# Fitting a helical minibinder to an ESX-1 secretion-associated protein

The target was an ESX-1 secretion-associated protein from Tessaracoccus, possibly a single domain of it. Its binding site was largely helical and hydrophobic, with scattered polar side chains and a loop offering backbone hydrogen bonds.

Target sequence: MTDFKVNYPELRAASSGFEGLERSAQAQRATLDGVALGQSDFGRIPWLQTRVFEAFTEHTTECRESLRELTEALNTAAEGLAATADSYEDFETAAAEAIDQFFEELR

The binder had 66 residues, arranged as two helices joined by a loop.

Starting sequence: MSKKEEFIKLLGTLVKKMLEENKKMLEAFSKYGGEYSKKAIKFLKRLISSLEEFYEEINEFAEELS

In silico complex, binder last:
């Protein structure tokens, strides 16, 4: 008969894996935060400068928001897995809750 | 497929979509931006390179979970 016990070290390893990805996502956020472009970097024609700068800014803002949500989801998954390892709860349940929350945030 | 495998695949899809959008923006600045797009092009290339590395990390982790 197959042993259905939770593999505690596997839960810890997966949690550490998600923490690693969270750190990588934070590095991407730092790359975005390091952008030092202003309106004057998009030419000298005022109405055209404004339109191009706004399009660029909208784009980078969307990237920042996506990475923020990604970072939060990764942290939640890592914390859920660690909590499951501590309480012997079903790993699939903790991961399912993190995934459900991630999808809710993407709506 | 486990819930964690499904989750990491969805994260990969999100990052791939971000890569596609950044590449479209880079193409637009390269074709139509002229001299005034040089800083934006340099930034977009750096971001795309960084996101490609992140995408590879996600795929490696997905293999570890499978």
């Amino acid at each position: 008969m197959t042993d259905f016990k939770v593999n505690y070290p596997e839960l810890r390893a997966a949690s550490s894996g998600f923490e690693g990805l969270e750190r990588s996502a934070q590095a991407q956020r730092a790359t975005l935060d390091g952008v030092a472009l202003g309106q004057s970097d998009f030419g000298r024609i005022p109405w055209l400068q404004t339109r191009v700068f706004e399009a660029f800014t909208e784009h980078t803002t969307e990237c920042r928001e996506s990475l923020r949500e990604l970072t939060e989801a990764l942290n939640t998954a890592a914390e859920g897995l660690a909590a499951t390892a501590d309480s012997y709860e079903d790993f699939e349940t903790a991961a399912a809750e993190a995934i459900d929350q991630f999808f809710e945030e993407l709506r | 497929m486990s819930k964690k495998e499904e989750f990491i695949k969805l994260l990969g899809t999100l990052v791939k979509k971000m890569l596609e959008e950044n590449k479209k923006m880079l193409e637009a600045f390269s074709k139509y931006g002229g001299e005034y797009s040089k800083k934006a092009i340099k930034f977009l290339k750096r971001l795309i390179s960084s996101l490609e590395e992140f995408y590879e990390e996600i795929n490696e982790f997905a293999e570890e979970l499978s």

Every structure and every effect on binding described here was computed, not measured. Each mutant was made from the running best and compared with it, and replacements always refer to binder residues.

## The first helix

Lys4Pro/Met25Phe outperformed the starting design in silico by a wide margin. Near the start of helix 1, Pro4 rested against target Phe18, whereas lysine had met target Phe91. Phe25 kept methionine's contact with target His59 and added Ala55 and Phe56, suggesting that a ring covered this patch more fully. Both replacements entered the running best, their separate contributions unknown.

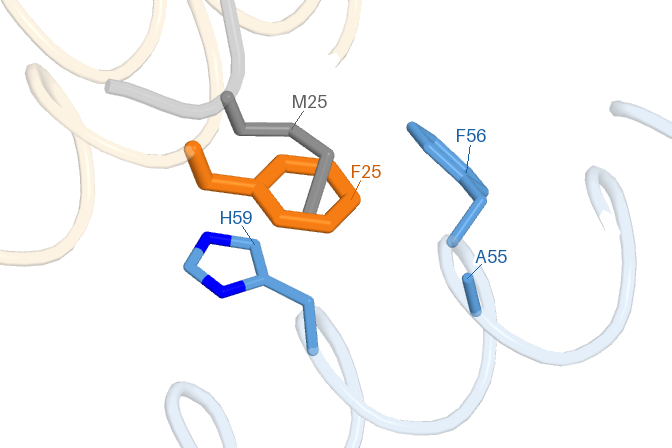
Met25Phe beside target Ala55, Phe56 and His59, with the old side chain gray, the new one orange and target residues blue. The close-ups each come from a single predicted structure, whose polar contacts are dashed; the text goes by what most predictions agree on, which may be fewer bonds.

Ile8Glu/Phe25Met was predicted to weaken binding greatly and was dropped. Ile8 had lain against target Phe18 and Leu21, but the mutant could not be placed reliably, so its contacts were unknown. Putting a charge beside hydrophobic residues and removing the ring at position 25 were both plausible costs.

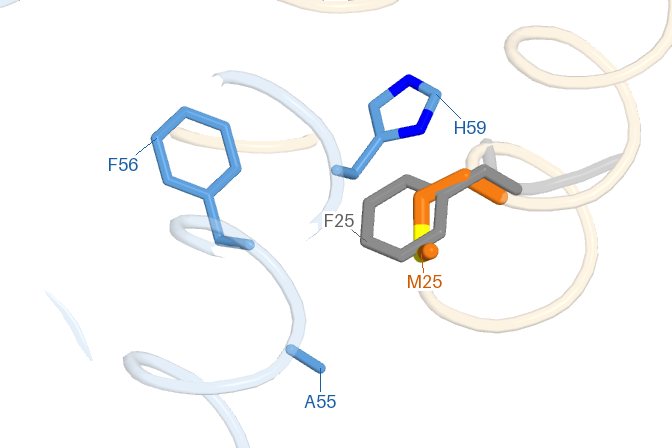
Phe25Met with target Ala55, Phe56 and His59.

## The loop and the second helix

Tyr36Leu/Lys39Val brought a large predicted loss and was not kept. In the binder's loop, Leu36 still touched target Phe42 and Gly43, but the backbone hydrogen bond to Gly43 disappeared. Val39 stayed against target Leu37 but could not form lysine's salt bridge to target Asp41. Losing both polar links together may have loosened this end of the interface.

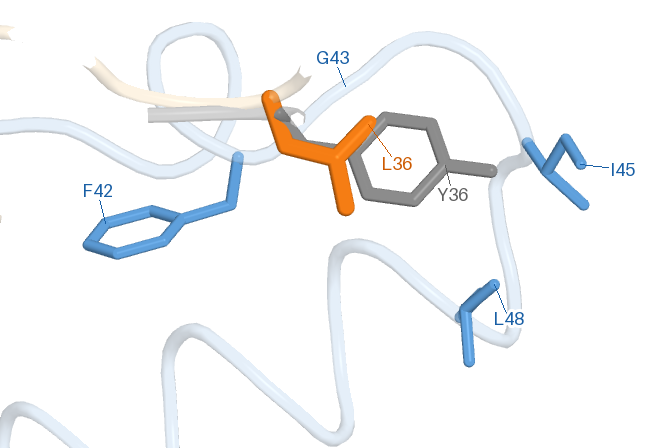
Tyr36Leu near target Phe42, Gly43, Ile45 and Leu48.

Phe7Leu/Phe43Trp/Leu47Val/Phe54Leu was computed to be strongly unfavorable and was discarded. Leu7 retained target Phe18 but lost Ala73 and Ala77, while Leu54 retained target Ala25 but lost Leu21, Ser24 and Leu70. Trp43 exchanged target Thr31 for Thr60, and Val47 remained on target Leu32. The leucines seemed too small to span the surfaces that the rings had covered.

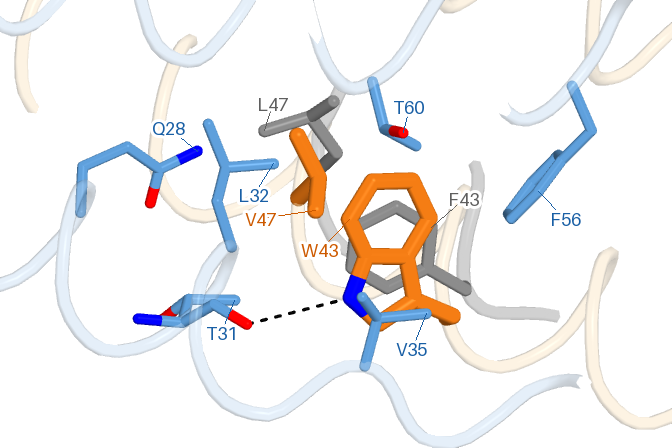
Phe43Trp and Leu47Val among target Thr31, Leu32, Val35, Phe56 and Thr60.

## The faces of both helices

Leu11Ala/Leu14Thr/Leu19Ile/Leu47Phe was predicted to improve binding and became the running best. Phe47 reached target Cys63 as well as Leu32, and Thr14 met target Leu70, where leucine had made no stable contact. Ala11 gave up most of leucine's packing against target Leu70, Ala73 and Leu74, while position 19 stayed off the interface. The added packing may have outweighed that sacrifice, though no replacement was tested alone.

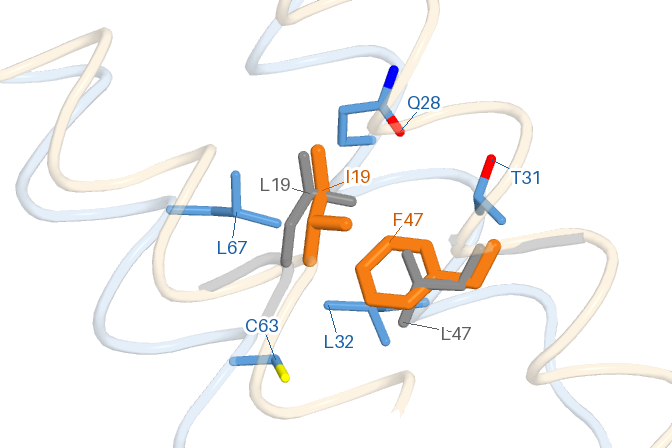
Leu47Phe and Leu19Ile, shown with target Thr31, Leu32, Cys63 and Leu67.

Met18Leu/Phe29Asp gave a predicted gain, and both replacements were carried forward. Leu18 occupied methionine's place against target Cys63 and Leu67, whereas Asp29 abandoned the ring's contacts with target Val52 and Phe56. Nearby, binder Tyr32 gained target Val52, and binder Glu35 and Ser37 formed backbone hydrogen bonds with target Gly43 and Asp41, respectively. Removing the ring perhaps let the two loops settle together.

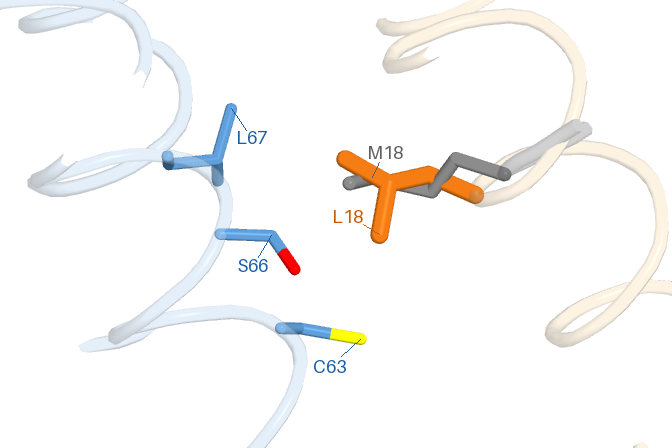
Met18Leu beside target Cys63, Ser66 and Leu67.

Phe25His/Phe54His badly underperformed the running best in silico and was set aside. His25 held target His59 but lost Ala55 and Phe56. His54 gained a hydrogen bond to the backbone of target Leu21 but lost target Gln28 and Leu70. Smaller, more polar rings appeared to be poor substitutes on these mostly nonpolar patches.

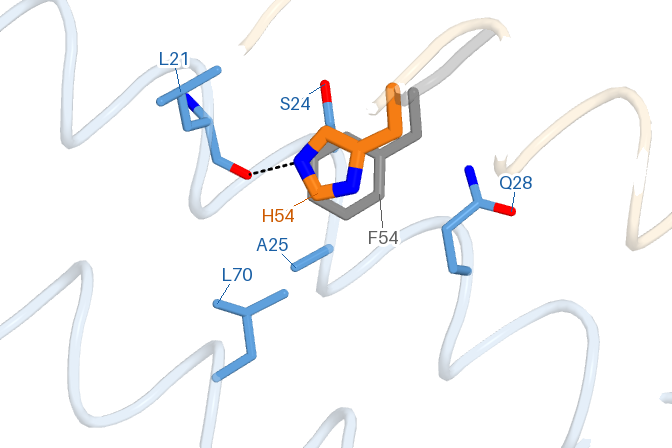
Phe54His among target Leu21, Ser24, Ala25, Gln28 and Leu70.

Phe7Trp/Leu18Asn/Phe47Gln/Glu57Met was predicted to impair binding severely and was dropped. Despite its size, Trp7 lost target Ala73 and Thr76. Asn18 traded packing on target Leu67 for a hydrogen bond to Ser66, and Gln47 only grazed target Thr31 and Leu32. Met57 replaced a hydrogen bond to target Ser24 with packing there and on Leu21. Amides are costly to strip of water, which may have made them unsuitable at positions 18 and 47.

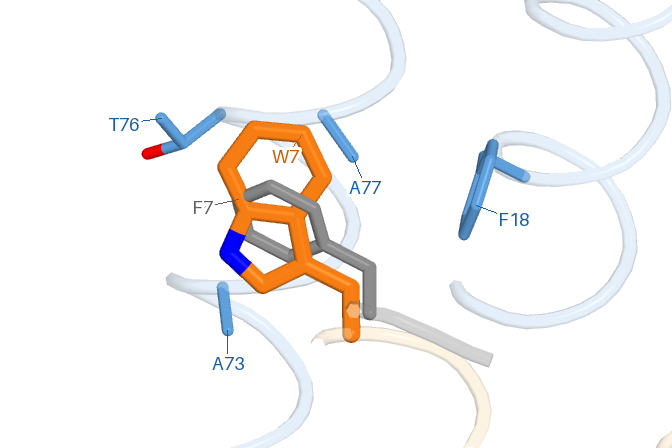
Phe7Trp with target Phe18, Ala73, Thr76 and Ala77.

## Where the loops meet

Tyr36Lys/Ser37His left predicted binding about the same, so the running best stood. Lys36 only brushed target Phe42, against which tyrosine had packed. His37 gave up serine's hydrogen bonds to target Asp41 but packed against Phe42 and bonded to its backbone, possibly compensating.

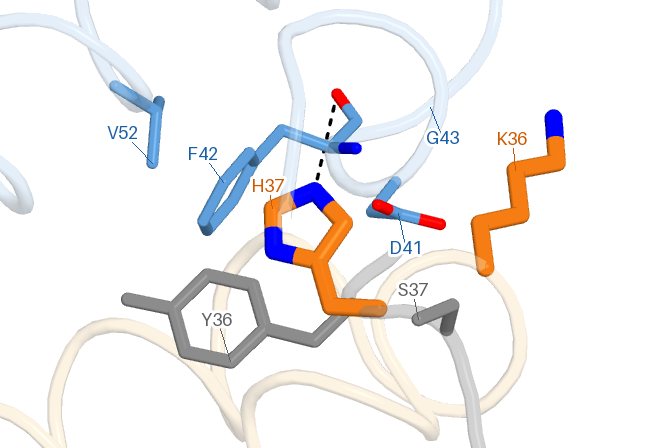
Ser37His and Tyr36Lys near target Asp41, Phe42, Gly43 and Val52.

Ala11Ser/Ser37Leu was computed to be unfavorable and was not adopted. Ser11, like alanine, hardly reached target Leu70 and Leu74. Leu37 exchanged the hydrogen bonds to target Asp41 for packing on Phe42 and Val52. Unlike histidine, it supplied no alternative hydrogen bond to the target's loop, which may explain the difference.

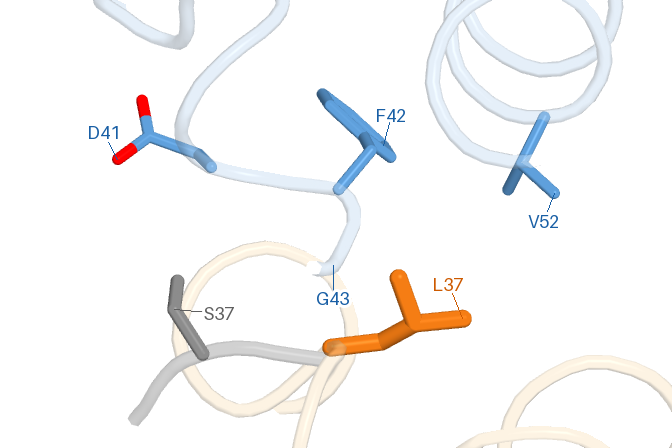
Ser37Leu near target Asp41, Phe42, Gly43 and Val52.

## The hydrophobic center and its rim

Ile8Val/Leu18Glu/Leu51Phe/Glu57Ser produced a predicted loss and was discarded. Val8 settled on target Phe18, which isoleucine had only skimmed, and Phe51 extended from target Gln28 to Cys63 and Leu67. However, Glu18 lost target Leu67, and Ser57 lacked glutamate's hydrogen bond to target Ser24. A charge in the nonpolar site at position 18 was a likely liability.

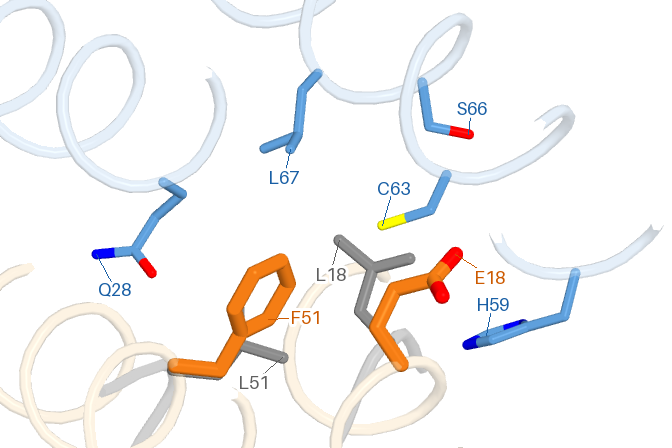
Leu18Glu and Leu51Phe with target Gln28, His59, Cys63, Ser66 and Leu67.

Glu21Gln/Glu35Gln made no appreciable difference in silico, and the running best was retained. Position 21 remained at the fringe of target His59, and position 35 kept its backbone hydrogen bond to target Gly43. Neither negative charge seemed important, consistent with one marginal contact and one made through the main chain.

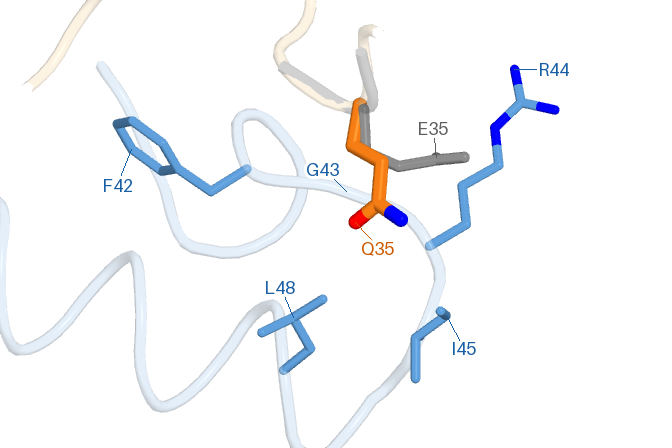
Glu35Gln beside target Phe42, Gly43 and Arg44.

Tyr32Leu/Ser37Leu/Ser50Asn/Phe54Leu was predicted to weaken binding and was not kept. Leu32 held target Val52 but lost Leu48 and the hydrogen bond to Phe42, while Leu37 again gave up target Asp41. Asn50 preserved serine's hydrogen bond to target Gln28. Leu54 no longer reached target Leu21, Gln28 or Leu70, further suggesting that this site needed a broad ring.

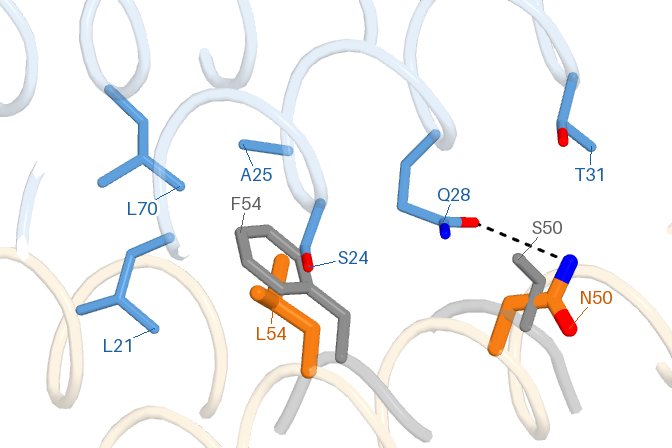
Phe54Leu and Ser50Asn among target Leu21, Ser24, Ala25, Gln28 and Leu70.

Pro4Ile/Tyr32Glu/Tyr36Phe/Phe47Tyr underperformed sharply in silico and was dropped. Ile4 kept target Phe18, Phe36 added target Val52 to Phe42, and Tyr47 added target Gln28 to Thr31 and Leu32. Glu32 lost all of tyrosine's contacts. A charge near target Leu48 and Val52, or a partly buried hydroxyl at position 47, could have contributed.

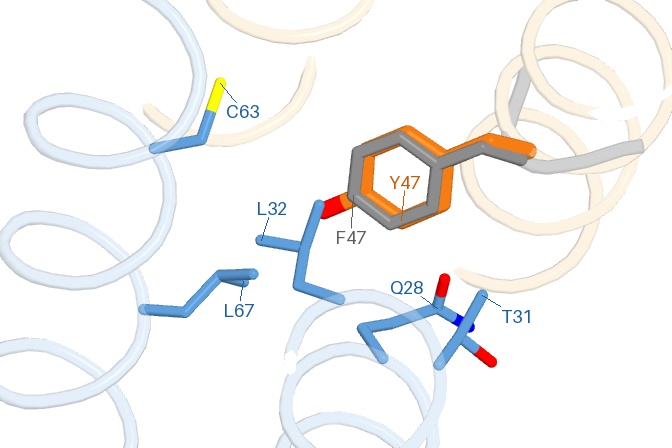
Phe47Tyr with target Gln28, Thr31, Leu32, Cys63 and Leu67.

For Ala11Ile/Phe25Met/Tyr32Phe/Phe47Leu, the predicted loss was large, and the running best stood. Ile11 packed against target Leu70, and Leu47 kept target Thr31 and Leu32. Met25 lost target Ala55, and Phe32, lacking a hydroxyl, lost the hydrogen bond to target Phe42. Shrinking positions 25 and 47 together probably left the center less well filled.

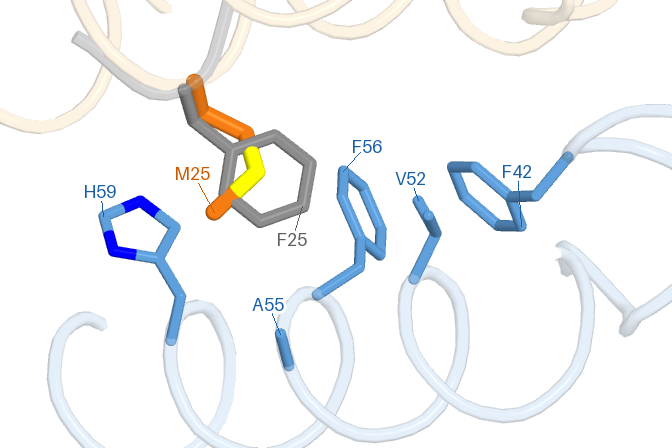
Phe25Met among target Phe42, Val52, Ala55, Phe56 and His59.

Leu10Trp/Ser37Lys/Lys39Phe/Leu44Trp was computed to be highly unfavorable and was discarded. Where the leucines had made little contact, Trp10 reached target Glu69, Leu70 and Ala73, and Trp44 reached target Leu32, Phe56, His59 and Thr60. Lys37 disengaged, and Phe39 lost lysine's hydrogen bond to the backbone of target Ala36. Binder Phe7 and Thr14 also lost contacts, so the added bulk may have disturbed the existing fit.

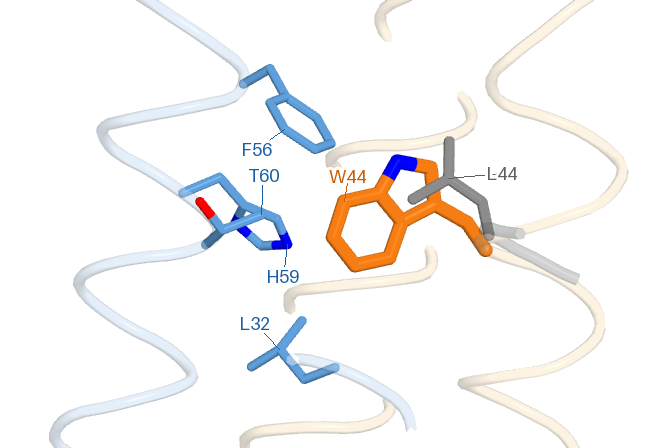
Leu44Trp with target Leu32, Phe56, His59 and Thr60.

Tyr32Val/Arg46Asn was computed to be roughly neutral and was not carried forward. Val32 retained only target Leu48, and Asn46 lost arginine's faint contact with target Thr31. Tyrosine's ring and hydrogen bond thus appeared dispensable, which cautioned against blaming earlier losses on their removal.

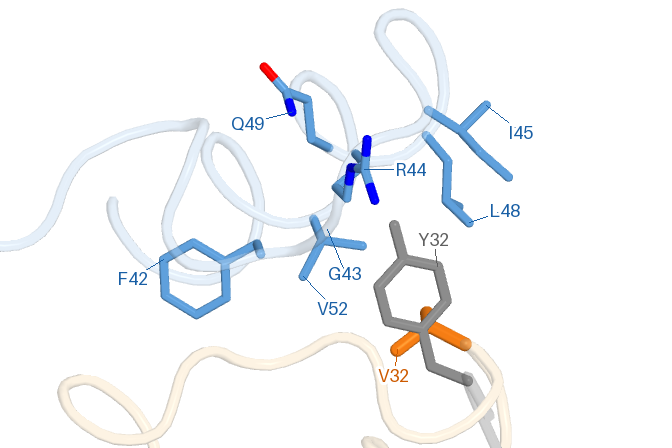
Tyr32Val near target Phe42, Leu48, Gln49 and Val52.

Asn22Tyr/Lys39Met/Arg46Ser/Glu57Phe was predicted to impair binding greatly and was dropped. No dependable model of the complex emerged, so new contacts could not explain the result. Binder Asn22, Lys39 and Glu57 had formed hydrogen bonds with target His59, Ala36 and Ser24, respectively, while Arg46 had been peripheral. Replacing those polar partners together may have removed links that positioned the helices.

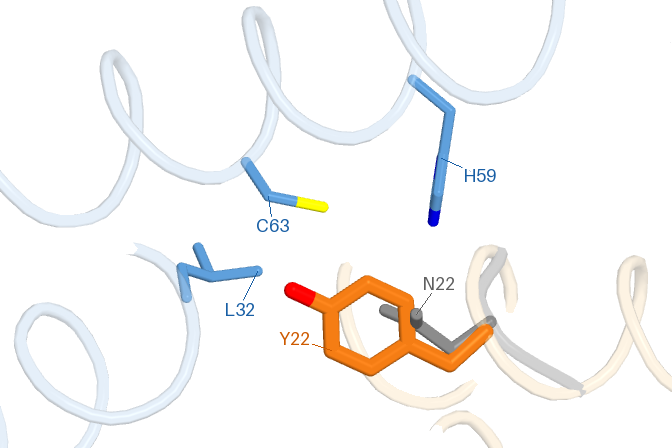
Asn22Tyr, laid onto the earlier design's pose, with target Leu32, His59 and Cys63.

## The whole interface

The overall best design carried Lys4Pro/Leu11Ala/Leu14Thr/Met18Leu/Leu19Ile/Met25Phe/Phe29Asp/Leu47Phe. It far outperformed the start in silico, and its interface was predicted with confidence.

Final sequence: MSKPEEFIKLAGTTVKKLIEENKKFLEADSKYGGEYSKKAIKFLKRFISSLEEFYEEINEFAEELS

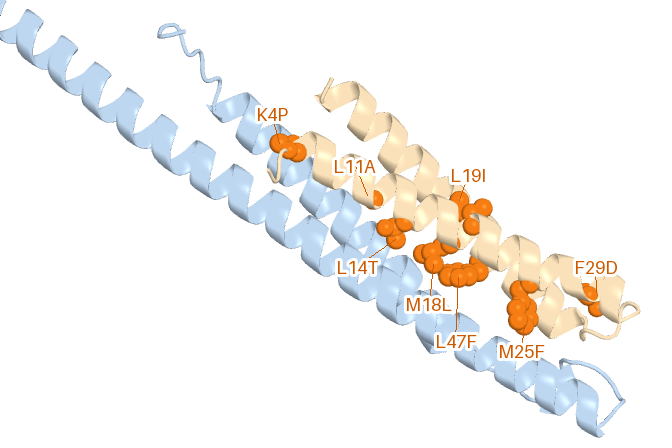
The final complex, with the target pale blue, the binder pale orange and side chains that differ from the start as orange spheres.

The predictions favored phenylalanines spread along both binder helices: Phe7 against target Phe18, Ala73 and Ala77; Phe25 against target Ala55, Phe56 and His59; Phe47 against target Thr31 and Leu32; and Phe54 between target Leu21 and Leu70. They also favored a nonpolar side chain such as leucine at binder position 18, facing target Cys63 and Leu67. Because replacements came in groups, each preference remained an inference.

Around this center, the predictions favored hydrogen bonding from binder Asn22, Lys39 and Glu57, and from serine or histidine at position 37. Binder positions 21, 32, 35, 36 and 46 tolerated some change. The changes to avoid, by these predictions, were smaller or more polar substitutes for those phenylalanines, polarity or charge at position 18, tryptophans crowded into the interface, and hydrophobic side chains in place of the hydrogen-bonding residues at positions 22, 37, 39 and 57.